The target is a putative bacterial pterin-4-alpha-carbinolamine dehydratase.

Target sequence: MKTPLLSSEELTASLATLNGWAVEGKEIVKTFKFAAYLAGIDFVSKLGHAAEAMNHHPDLIVGWRKVTVKLSTHSAGGLTELDLTLAREAEKIASA

Starting antibody Fv, numbered sequentially along each chain: VH: EVQLQQSGADLVKPGASVKLSCTASGFTFTNYWIHWVKQRPEQGLEWIGRIFFKNGYTKYDPKFQGKATITTDTSSNTAYLQLSSLTSEDTAVYYCASLYDDDYDAMDYWGQGTSVTVSS VL: DIQMTQSPASLSASVGETVTITCRASGNILTWLAWYQQKQGKSPQLLVYSASNLADGVPSRFSGSGSGTQYSLKINSLQPEDFGSYYCQHNFLFSVTFGGGTKLEIK

Computed backbone of the complex, before any changes:
């Protein structure tokens, strides 16, 4: 079945524990920084595999020792639990 | 030292309601989820639901919709579980727990449990 | 939606033996899995988070492993204090489910 849009209360609660994520329109966005360029590429590769496993995909912008992750659920027209789950996964990958 | 301290045991009659409490010390609930877990005698653990302490957002397991109500009192650093329309199936130990905040995947602080006995 | 099937439901073993308890998820949970120990009459205690990370103060004879849908808790060289019940738990997609539990008894 379709995943419902997050309420503002749920989004606020979830983002409070996900430091550095900002709401930008219908997306949540965070830029991760790395000590080396290839650490950013490794992060993108690992996050890409998680996205495939969930069948839910972020936009990823790779820059010099940084990666910007943008998440939205286009089929729902906004943010859902899928976006938050993949944001949590990105944090777990980055902290490992 | 982080501790979750729960209210004492209750003996209650069928059809009544009970409200259990869970108070944190050494730790501020502000940006954490507080969970409630049920364990019937000689049974496994069942997740009831959770609340985000700061804004009161709740999510429940569907089996507990209408049975359980989770609330907070920010001034006392306390979370509550209210159980309504009690039956013998509600006889259990009830735990509060907090989610491990680094990973969001584990409950690393547990209260001591509150025994609720529903009998006529 | 994701169900957890934990096995075995009970297990008898002797001090010094090595045992393995397993959990199978009905869908991929991306290592969002924890293991808990519960001694009789006590609250559950966290052993492992993120499938393989030991919680603070947990002896190194405990180890967790797995990915995708298959996860295991291994206890090497059982000690008398290891007997009790064990539960797996996931919180994938902000949904929380416990496995059915494994009662580990002295043989």
């Amino acid at each position: 079945m379709k995943t419902p849009l997050l309420s503002s209360e749920e989004l606020t609660a979830s983002l409070a524990t996900l430091n550095g994520w900002a709401v930008e329109g219908k997306e949540i966005v965070k830029t991760f920084k790395f000590a080396a360029y290839l650490a950013g590429i490794d992060f993108v590769s690992k996050l890409g595999h998680a996205a495939e496993a969930m069948n839910h995909h972020p936009d990823l912008i790779v820059g010099w020792r940084k990666v910007t992750v943008k998440l939205s659920t286009h089929s729902a027209g906004g943010l859902t639990e899928l976006d938050l789950t993949l944001a949590r996964e990105a944090e777990k990958i980055a902290s490992a | 030292e982080v501790q979750l301290q729960q209210s004492g045991a209750d003996l209650v009659k069928p059809g009544a309601s009970v409200k259990l409490s869970c108070t944190a010390s050494g730790f501020t609930f502000t940006n954490y989820w507080i969970h409630w877990v049920k364990q019937r005698p000689e049974q496994g653990l069942e997740w009831i639901g959770r609340i985000f302490f700061k804004n009161g957002y709740t999510k429940y397991d569907p089996k507990f919709q209408g049975k359980a109500t989770i609330t907070t009192d920010t001034s006392s650093n306390t979370a509550y579980l209210q159980l309504s329309s009690l039956t013998s199936e509600d006889t259990a130990v009830y735990y509060c727990a907090s989610l491990y905040d680094d990973d969001y995947d584990a409950m690393d602080y547990w209260g001591q449990g509150t025994s609720v006995t529903v009998s006529s | 939606d994701i169900q957890m099937t934990q096995s075995p439901a009970s297990l008898s073993a002797s001090v010094g033996e090595t045992v393995t308890i397993t959990c199978r998820a009905s869908g991929n949970i991306l290592t969002w899995l924890a293991w808990y120990q519960q001694k009789q009459g006590k609250s559950p205690q966290l052993l492992v988070y993120s499938a393989s990370n030991l919680a603070d103060g947990v002896p190194s004879r405990f180890s967790g492993s797995g990915s995708g849908t298959q996860y295991s808790l291994k206890i090497n060289s059982l000690q008398p204090e290891d007997f009790g019940s064990y539960y797996c738990q996931h919180n994938f997609l902000f949904s929380v489910t416990f496995g059915g539990g494994t009662k580990l008894e002295i043989k």

All structures and binding outcomes here are predictions from a model, not measurements.

Q: What happens when the first candidate combines VH F52H with VL S50A?

A: Predicted affinity falls sharply, so the starting sequence remains the working design. VH Phe52 rests against the target's Ala13 and Ala16, while VL Ser50 only grazes its Lys92. The candidate has no reliable modelled placement, so its new contacts are unknown. A polar histidine may be a poor cover for two alanine methyl groups.

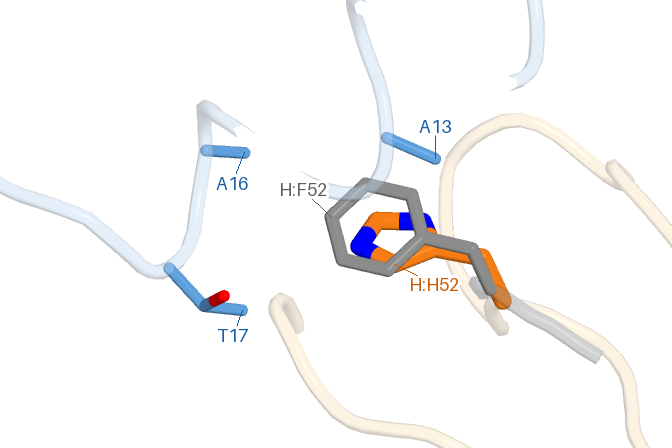
VH F52H beside target Ala13, Ala16 and Thr17, with the old side chain gray, the new one orange and target residues blue. Each close-up shows one of several predicted models, with close polar atoms joined by dashes; the discussion ignores those that don't recur across predictions.

Q: How do VL F92W and F94Y, both in CDR-L3, fare?

A: They bring a large fall in predicted affinity and are dropped. VL Phe92 lies against target Met54 and Thr85, and VL Phe94 against target Leu84 and Arg88. Each replacement adds bulk and a polar group, which these spots may not accommodate, though the resulting complex is too uncertain to show it.

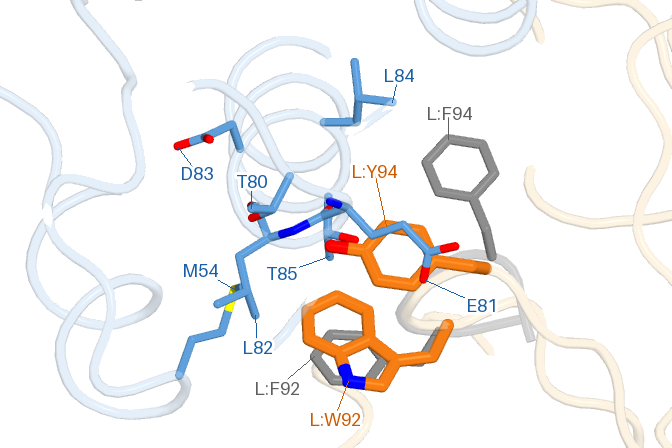
VL F92W and F94Y overlaid on the working design's pose, near target Met54, Leu84 and Thr85.

Q: What about three aromatic swaps, VH W33F, VH Y104W and VL W32Y?

A: Predicted affinity falls steeply, and none is kept. VH Trp33 contacts target Ala13, while VH Tyr104 has no steady partner. VL Trp32 leans on target Arg88 and Lys92 and hydrogen bonds to its Glu89. No dependable arrangement emerges after the swaps, suggesting that aromatic rings are not freely interchangeable here.

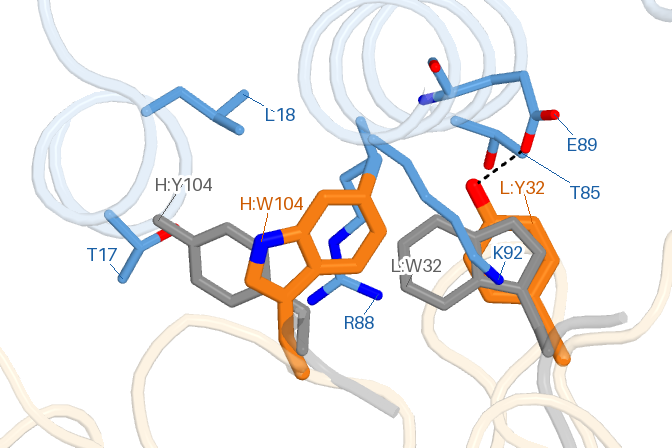
VL W32Y and VH Y104W with target Thr17, Leu18, Arg88, Glu89 and Lys92.

Q: Where does pairing VH Y57L with VL N91S lead?

A: To a large fall in predicted affinity, leaving the working design as it was. VH Tyr57 lies along target Glu9 and Glu10, hydrogen bonding to the latter, and the backbone of VL Asn91 bonds to target Arg88. The new contacts cannot be trusted, but branched leucine may cover the glutamates' carbon chains less well than a flat ring.

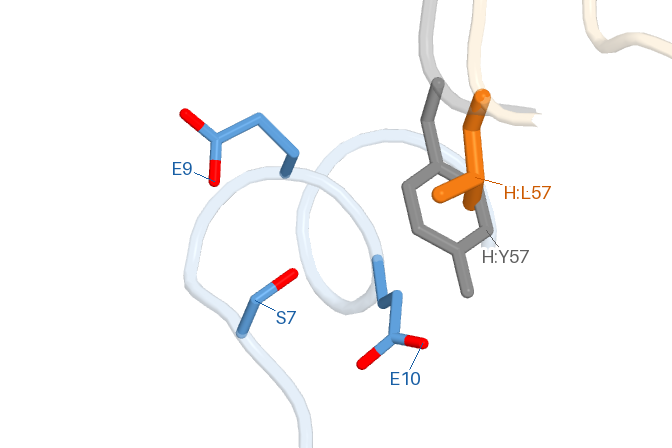
VH Y57L next to target Ser7, Glu9 and Glu10.

Q: What do VH K54G and Y57F do in CDR-H2?

A: Predicted affinity rises, and this candidate becomes the working design. VH Phe57 still lies along target Glu9 and Glu10, without tyrosine's hydrogen bond, so the ring appears to matter more than the hydroxyl. VH position 54 has no steady target contact before or after. Glycine there could alter the loop's flexibility, and neither change can take sole credit.

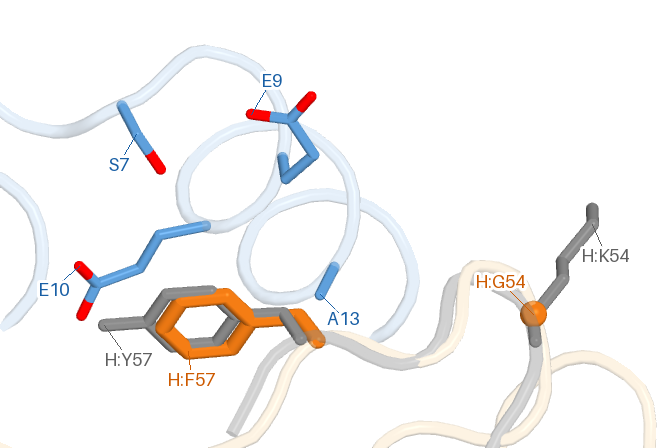
VH Y57F and K54G with target Ser7, Glu9, Glu10 and Ala13.

Q: How does the design respond to VH N31Q and VL F94E?

A: Its predicted affinity falls a long way, and both are discarded. VH Asn31 only brushes target Ala16 and Thr17, whereas VL Phe94 sits against target Leu84 and Arg88. Glutamate could in principle pair with that arginine, but no convincing complex is predicted. Repulsion from the target's nearby Glu81 is one possible reason.

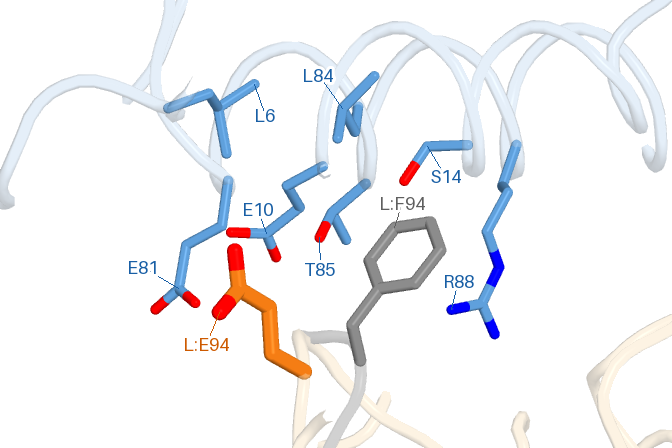
VL F94E overlaid on the working design's pose, near target Glu81, Leu84, Thr85 and Arg88.

Q: What comes of VH T30N together with VL W32F and F94G?

A: Predicted affinity rises, and all three join the working design. VL Phe32 gives up tryptophan's hydrogen bond to target Glu89 but nestles against Thr85, Arg88, Glu89 and Lys92 along one target helix. VL Gly94 loses the ring's packing and only skims target Glu81, Thr85 and Arg88, while the backbone of VL Leu93 gains a hydrogen bond to that threonine. VH position 30 still lacks a steady contact. Less bulk may let the VL loops settle against the helix.

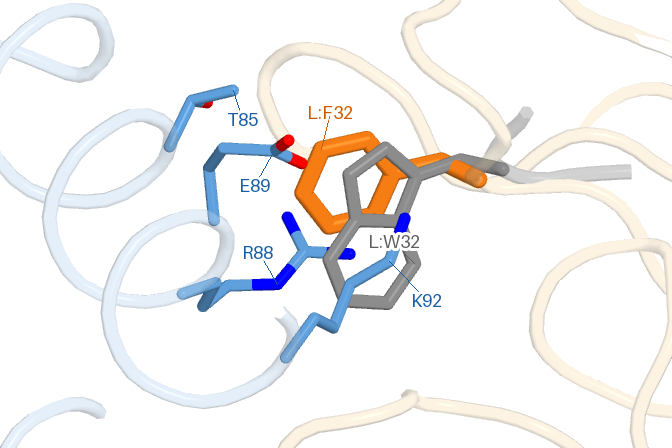
VL W32F beside target Thr85, Arg88, Glu89 and Lys92.

Q: What if VH F52Y, VL L30S and VL F32S each introduce a hydroxyl?

A: Predicted affinity falls heavily, and the candidate is set aside with its placement unresolved. VL Leu30 covers target Ala50 and Met54, and VL Phe32 spans the target helix from Thr85 to Lys92. Serine is probably too small and polar for either job. Tyrosine also adds polarity where VH Phe52 meets target Ala13 and Ala16.

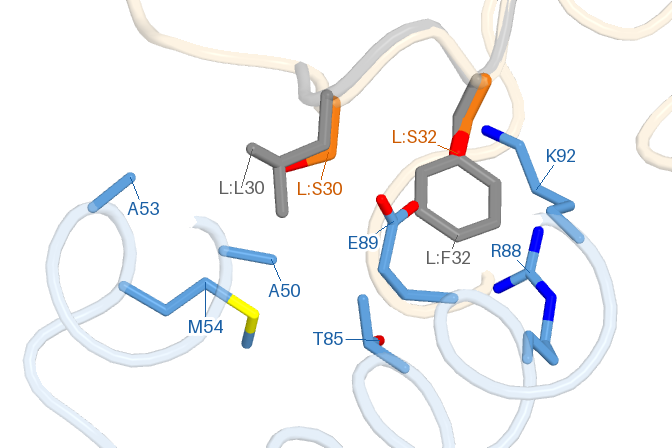
VL L30S and F32S overlaid on the working design's pose, near target Ala50, Met54, Arg88 and Lys92.

Q: How do VH N31I and F57W compare with the working design?

A: Predicted affinity falls far below it, so neither stays. VH Asn31 makes only glancing contact with target Ala16 and Thr17, while VH Phe57 fits against target Glu9 and Glu10. Tryptophan may be too large there, but without a trustworthy structure or a separate test, isoleucine could equally be responsible.

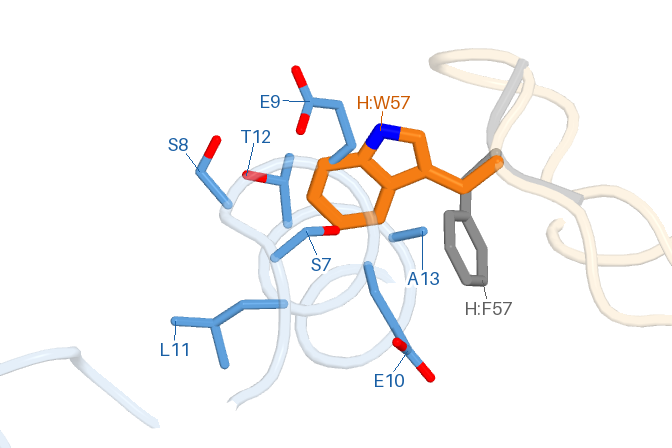
VH F57W overlaid on the working design's pose, near target Glu9, Glu10 and Ala13.

Q: What is the effect of VH D103N with VL S50G?

A: Predicted affinity holds about level, and the working design is retained. VH Asp103 lightly touches target Thr17, Leu18 and Arg88, whereas the neutral asparagine settles against target Glu91. Glycine removes the faint contact between VL Ser50 and target Lys92. The two effects may be small, or they may cancel.

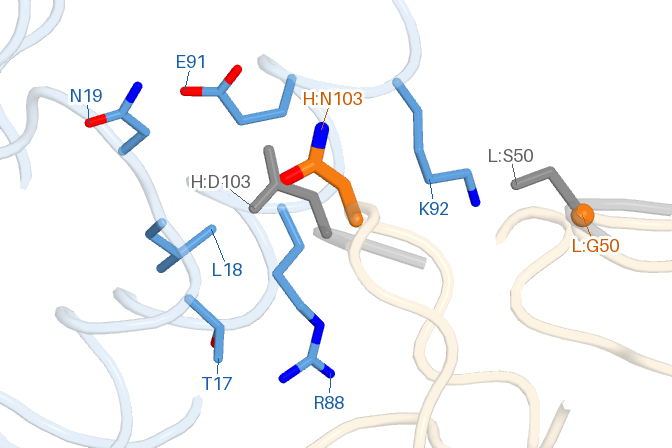
VH D103N and VL S50G with target Thr17, Arg88, Glu91 and Lys92.

Q: And VH F52M alongside VL T31Y?

A: A steep fall in predicted affinity rules this pair out. VH Phe52 covers target Ala13 and Ala16, and VL Thr31 hydrogen bonds to target Lys92 through both backbone and side chain. The candidate's own contacts are uncertain. Methionine lacks the ring's rigid face, and tyrosine probably holds its hydroxyl too far out to stand in for threonine.

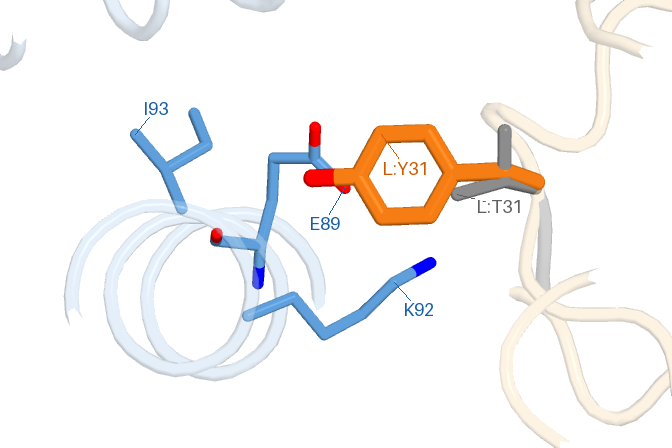
VL T31Y overlaid on the working design's pose, near target Glu89, Lys92 and Ile93.

Q: What happens with two amide side chains, from VH F57Q and VL L30N?

A: Predicted affinity falls sharply, and neither is adopted. VH Phe57 presses on target Glu9 and Glu10, and VL Leu30 on target Ala50 and Met54. The amides yield no clear binding geometry. They are costly to strip of water, and plausibly substitute poorly for nonpolar surface at these sites.

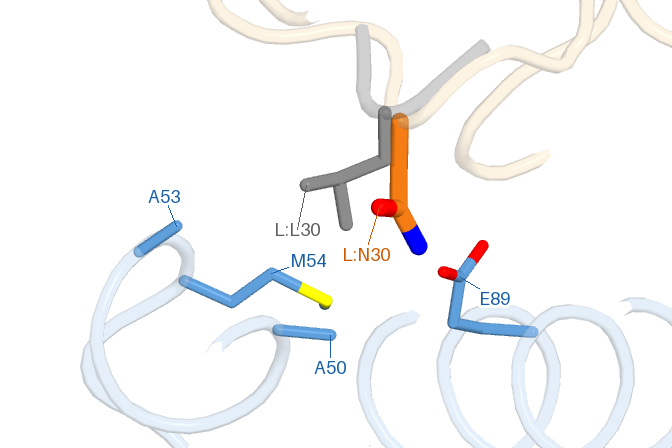
VL L30N overlaid on the working design's pose, near target Ala50, Ala53, Met54 and Glu89.

Q: How does a candidate with two new charges, VH N31D and F52K, perform?

A: Its predicted affinity falls greatly, and it is left behind. VH Asn31 skims target Ala16 and Thr17, and VH Phe52 sits on target Ala13 and Ala16. None of those side chains offers a countercharge, which may explain why the candidate cannot be placed with confidence.

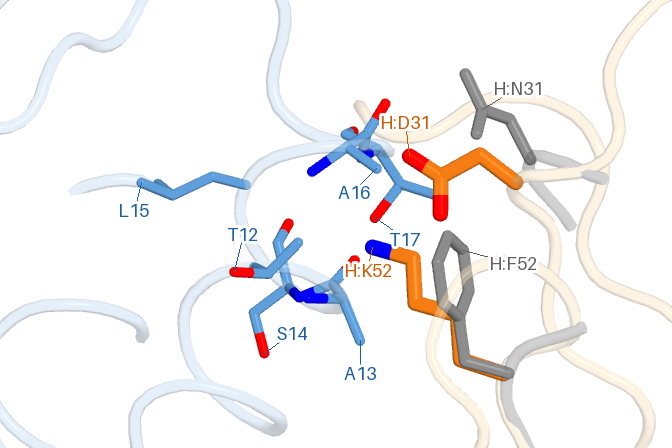
VH F52K and N31D overlaid on the working design's pose, near target Ala13, Ala16 and Thr17.

Q: What follows from VH D102S and VL S50W?

A: Predicted affinity rises, making this the new working design. Two marginal contacts become real packing: VH Ser102 in CDR-H3 against target Thr17, and VL Trp50 in CDR-L2 against target Lys92. Small, neutral serine may approach more easily than aspartate, and an indole suits lysine's long chain and positive charge. Together they apparently outweigh the loss of VL Thr31's backbone hydrogen bond to that lysine.

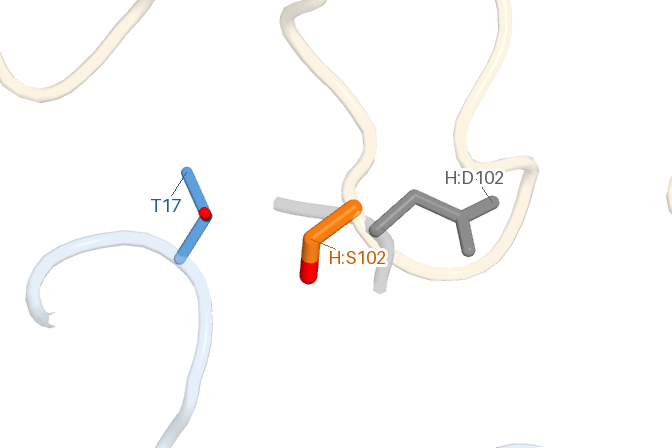
VH D102S beside target Thr17.

Q: Where do VL F32I, L93N and G94A take the design?

A: Predicted affinity falls by a wide margin, so they are not carried forward. In the working design, VL Phe32 contacts target Arg88, Glu89 and Lys92, and VL Leu93 contacts target Leu82 and Thr85. The backbones of VL Leu93 and Gly94 bond to target Thr85 and Glu81, respectively. The candidate's structure is unreliable, but losing a ring, adding polarity and crowding the backbone could each disturb this fit.

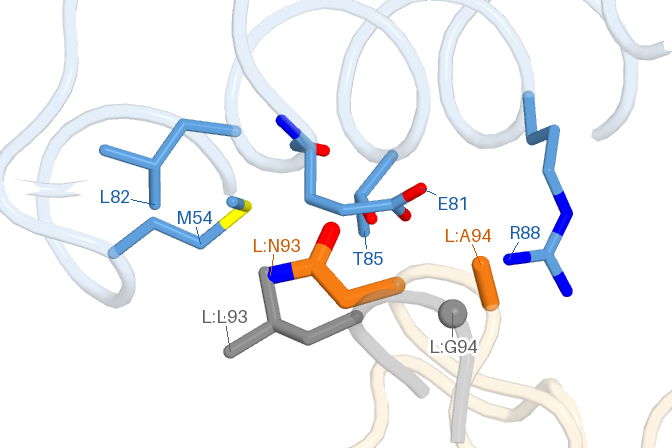
VL L93N and G94A overlaid on the working design's pose, near target Glu81, Leu82 and Thr85.

Q: What do VH L99N, VH S102K and VL W50S do together?

A: Predicted affinity falls steeply, and the working design stands. VH Lys102 loses serine's contact with target Thr17, and VL Ser50 merely grazes target Lys92, although VL Thr31 regains its backbone bond there. This supports the idea that the packing is worth more than that bond. VH position 99 has no steady target contact either way, so contacts cannot reveal its part.

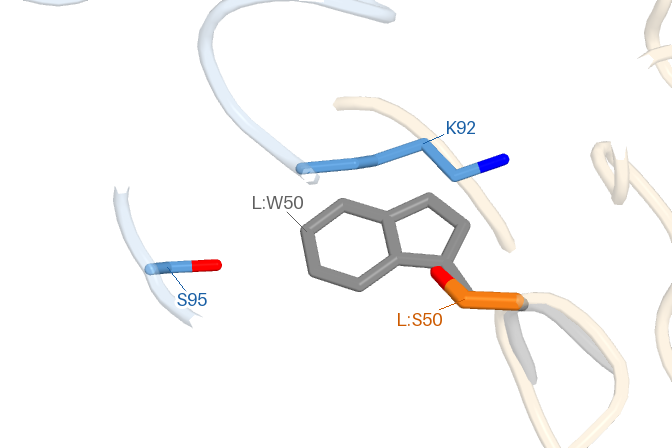
VL W50S beside target Lys92 and Ser95.

The best design overall carries VH T30N, K54G, Y57F and D102S with VL W32F, S50W and F94G. Its predicted affinity is far above the start, and its interface is modelled with confidence.

Final sequence: VH: EVQLQQSGADLVKPGASVKLSCTASGFTFNNYWIHWVKQRPEQGLEWIGRIFFGNGFTKYDPKFQGKATITTDTSSNTAYLQLSSLTSEDTAVYYCASLYDSDYDAMDYWGQGTSVTVSS VL: DIQMTQSPASLSASVGETVTITCRASGNILTFLAWYQQKQGKSPQLLVYWASNLADGVPSRFSGSGSGTQYSLKINSLQPEDFGSYYCQHNFLGSVTFGGGTKLEIK

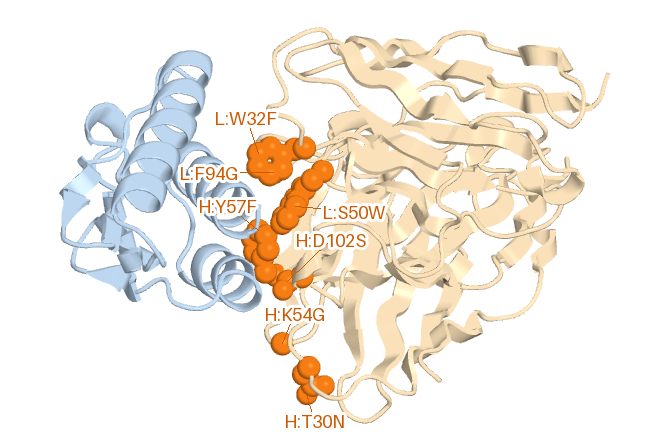
The whole final complex, with the target pale blue, the binder pale orange and side chains that differ from the start as orange spheres.

For this target, the predictions favor nonpolar packing against its helices, backed by polar anchors. On VH, that means Trp33 and Phe52 over the target's Ala13 and Ala16 patch, Phe57 along its Glu9 and Glu10, and a small Ser102 at its Thr17. VH Lys59 and Asp105 form modelled salt bridges with target Glu81 and Arg88, respectively.

On VL, they favor aromatic Phe32 and Trp50 around target Lys92, and hydrophobic Leu30, Phe92 and Leu93 across target Ala50, Met54, Leu82 and Thr85. VL Thr31 and Asn91 hydrogen bond to target Lys92 and Arg88, while a compact VL Gly94 offers its backbone to target Glu81.

The predictions argue against polar or charged replacements at the hydrophobic sites, against replacing VH Phe52 or removing the ring at VL 32, and against larger rings at VH 57 or VL 92. Because every candidate combines changes, each preference for a single position remains an inference.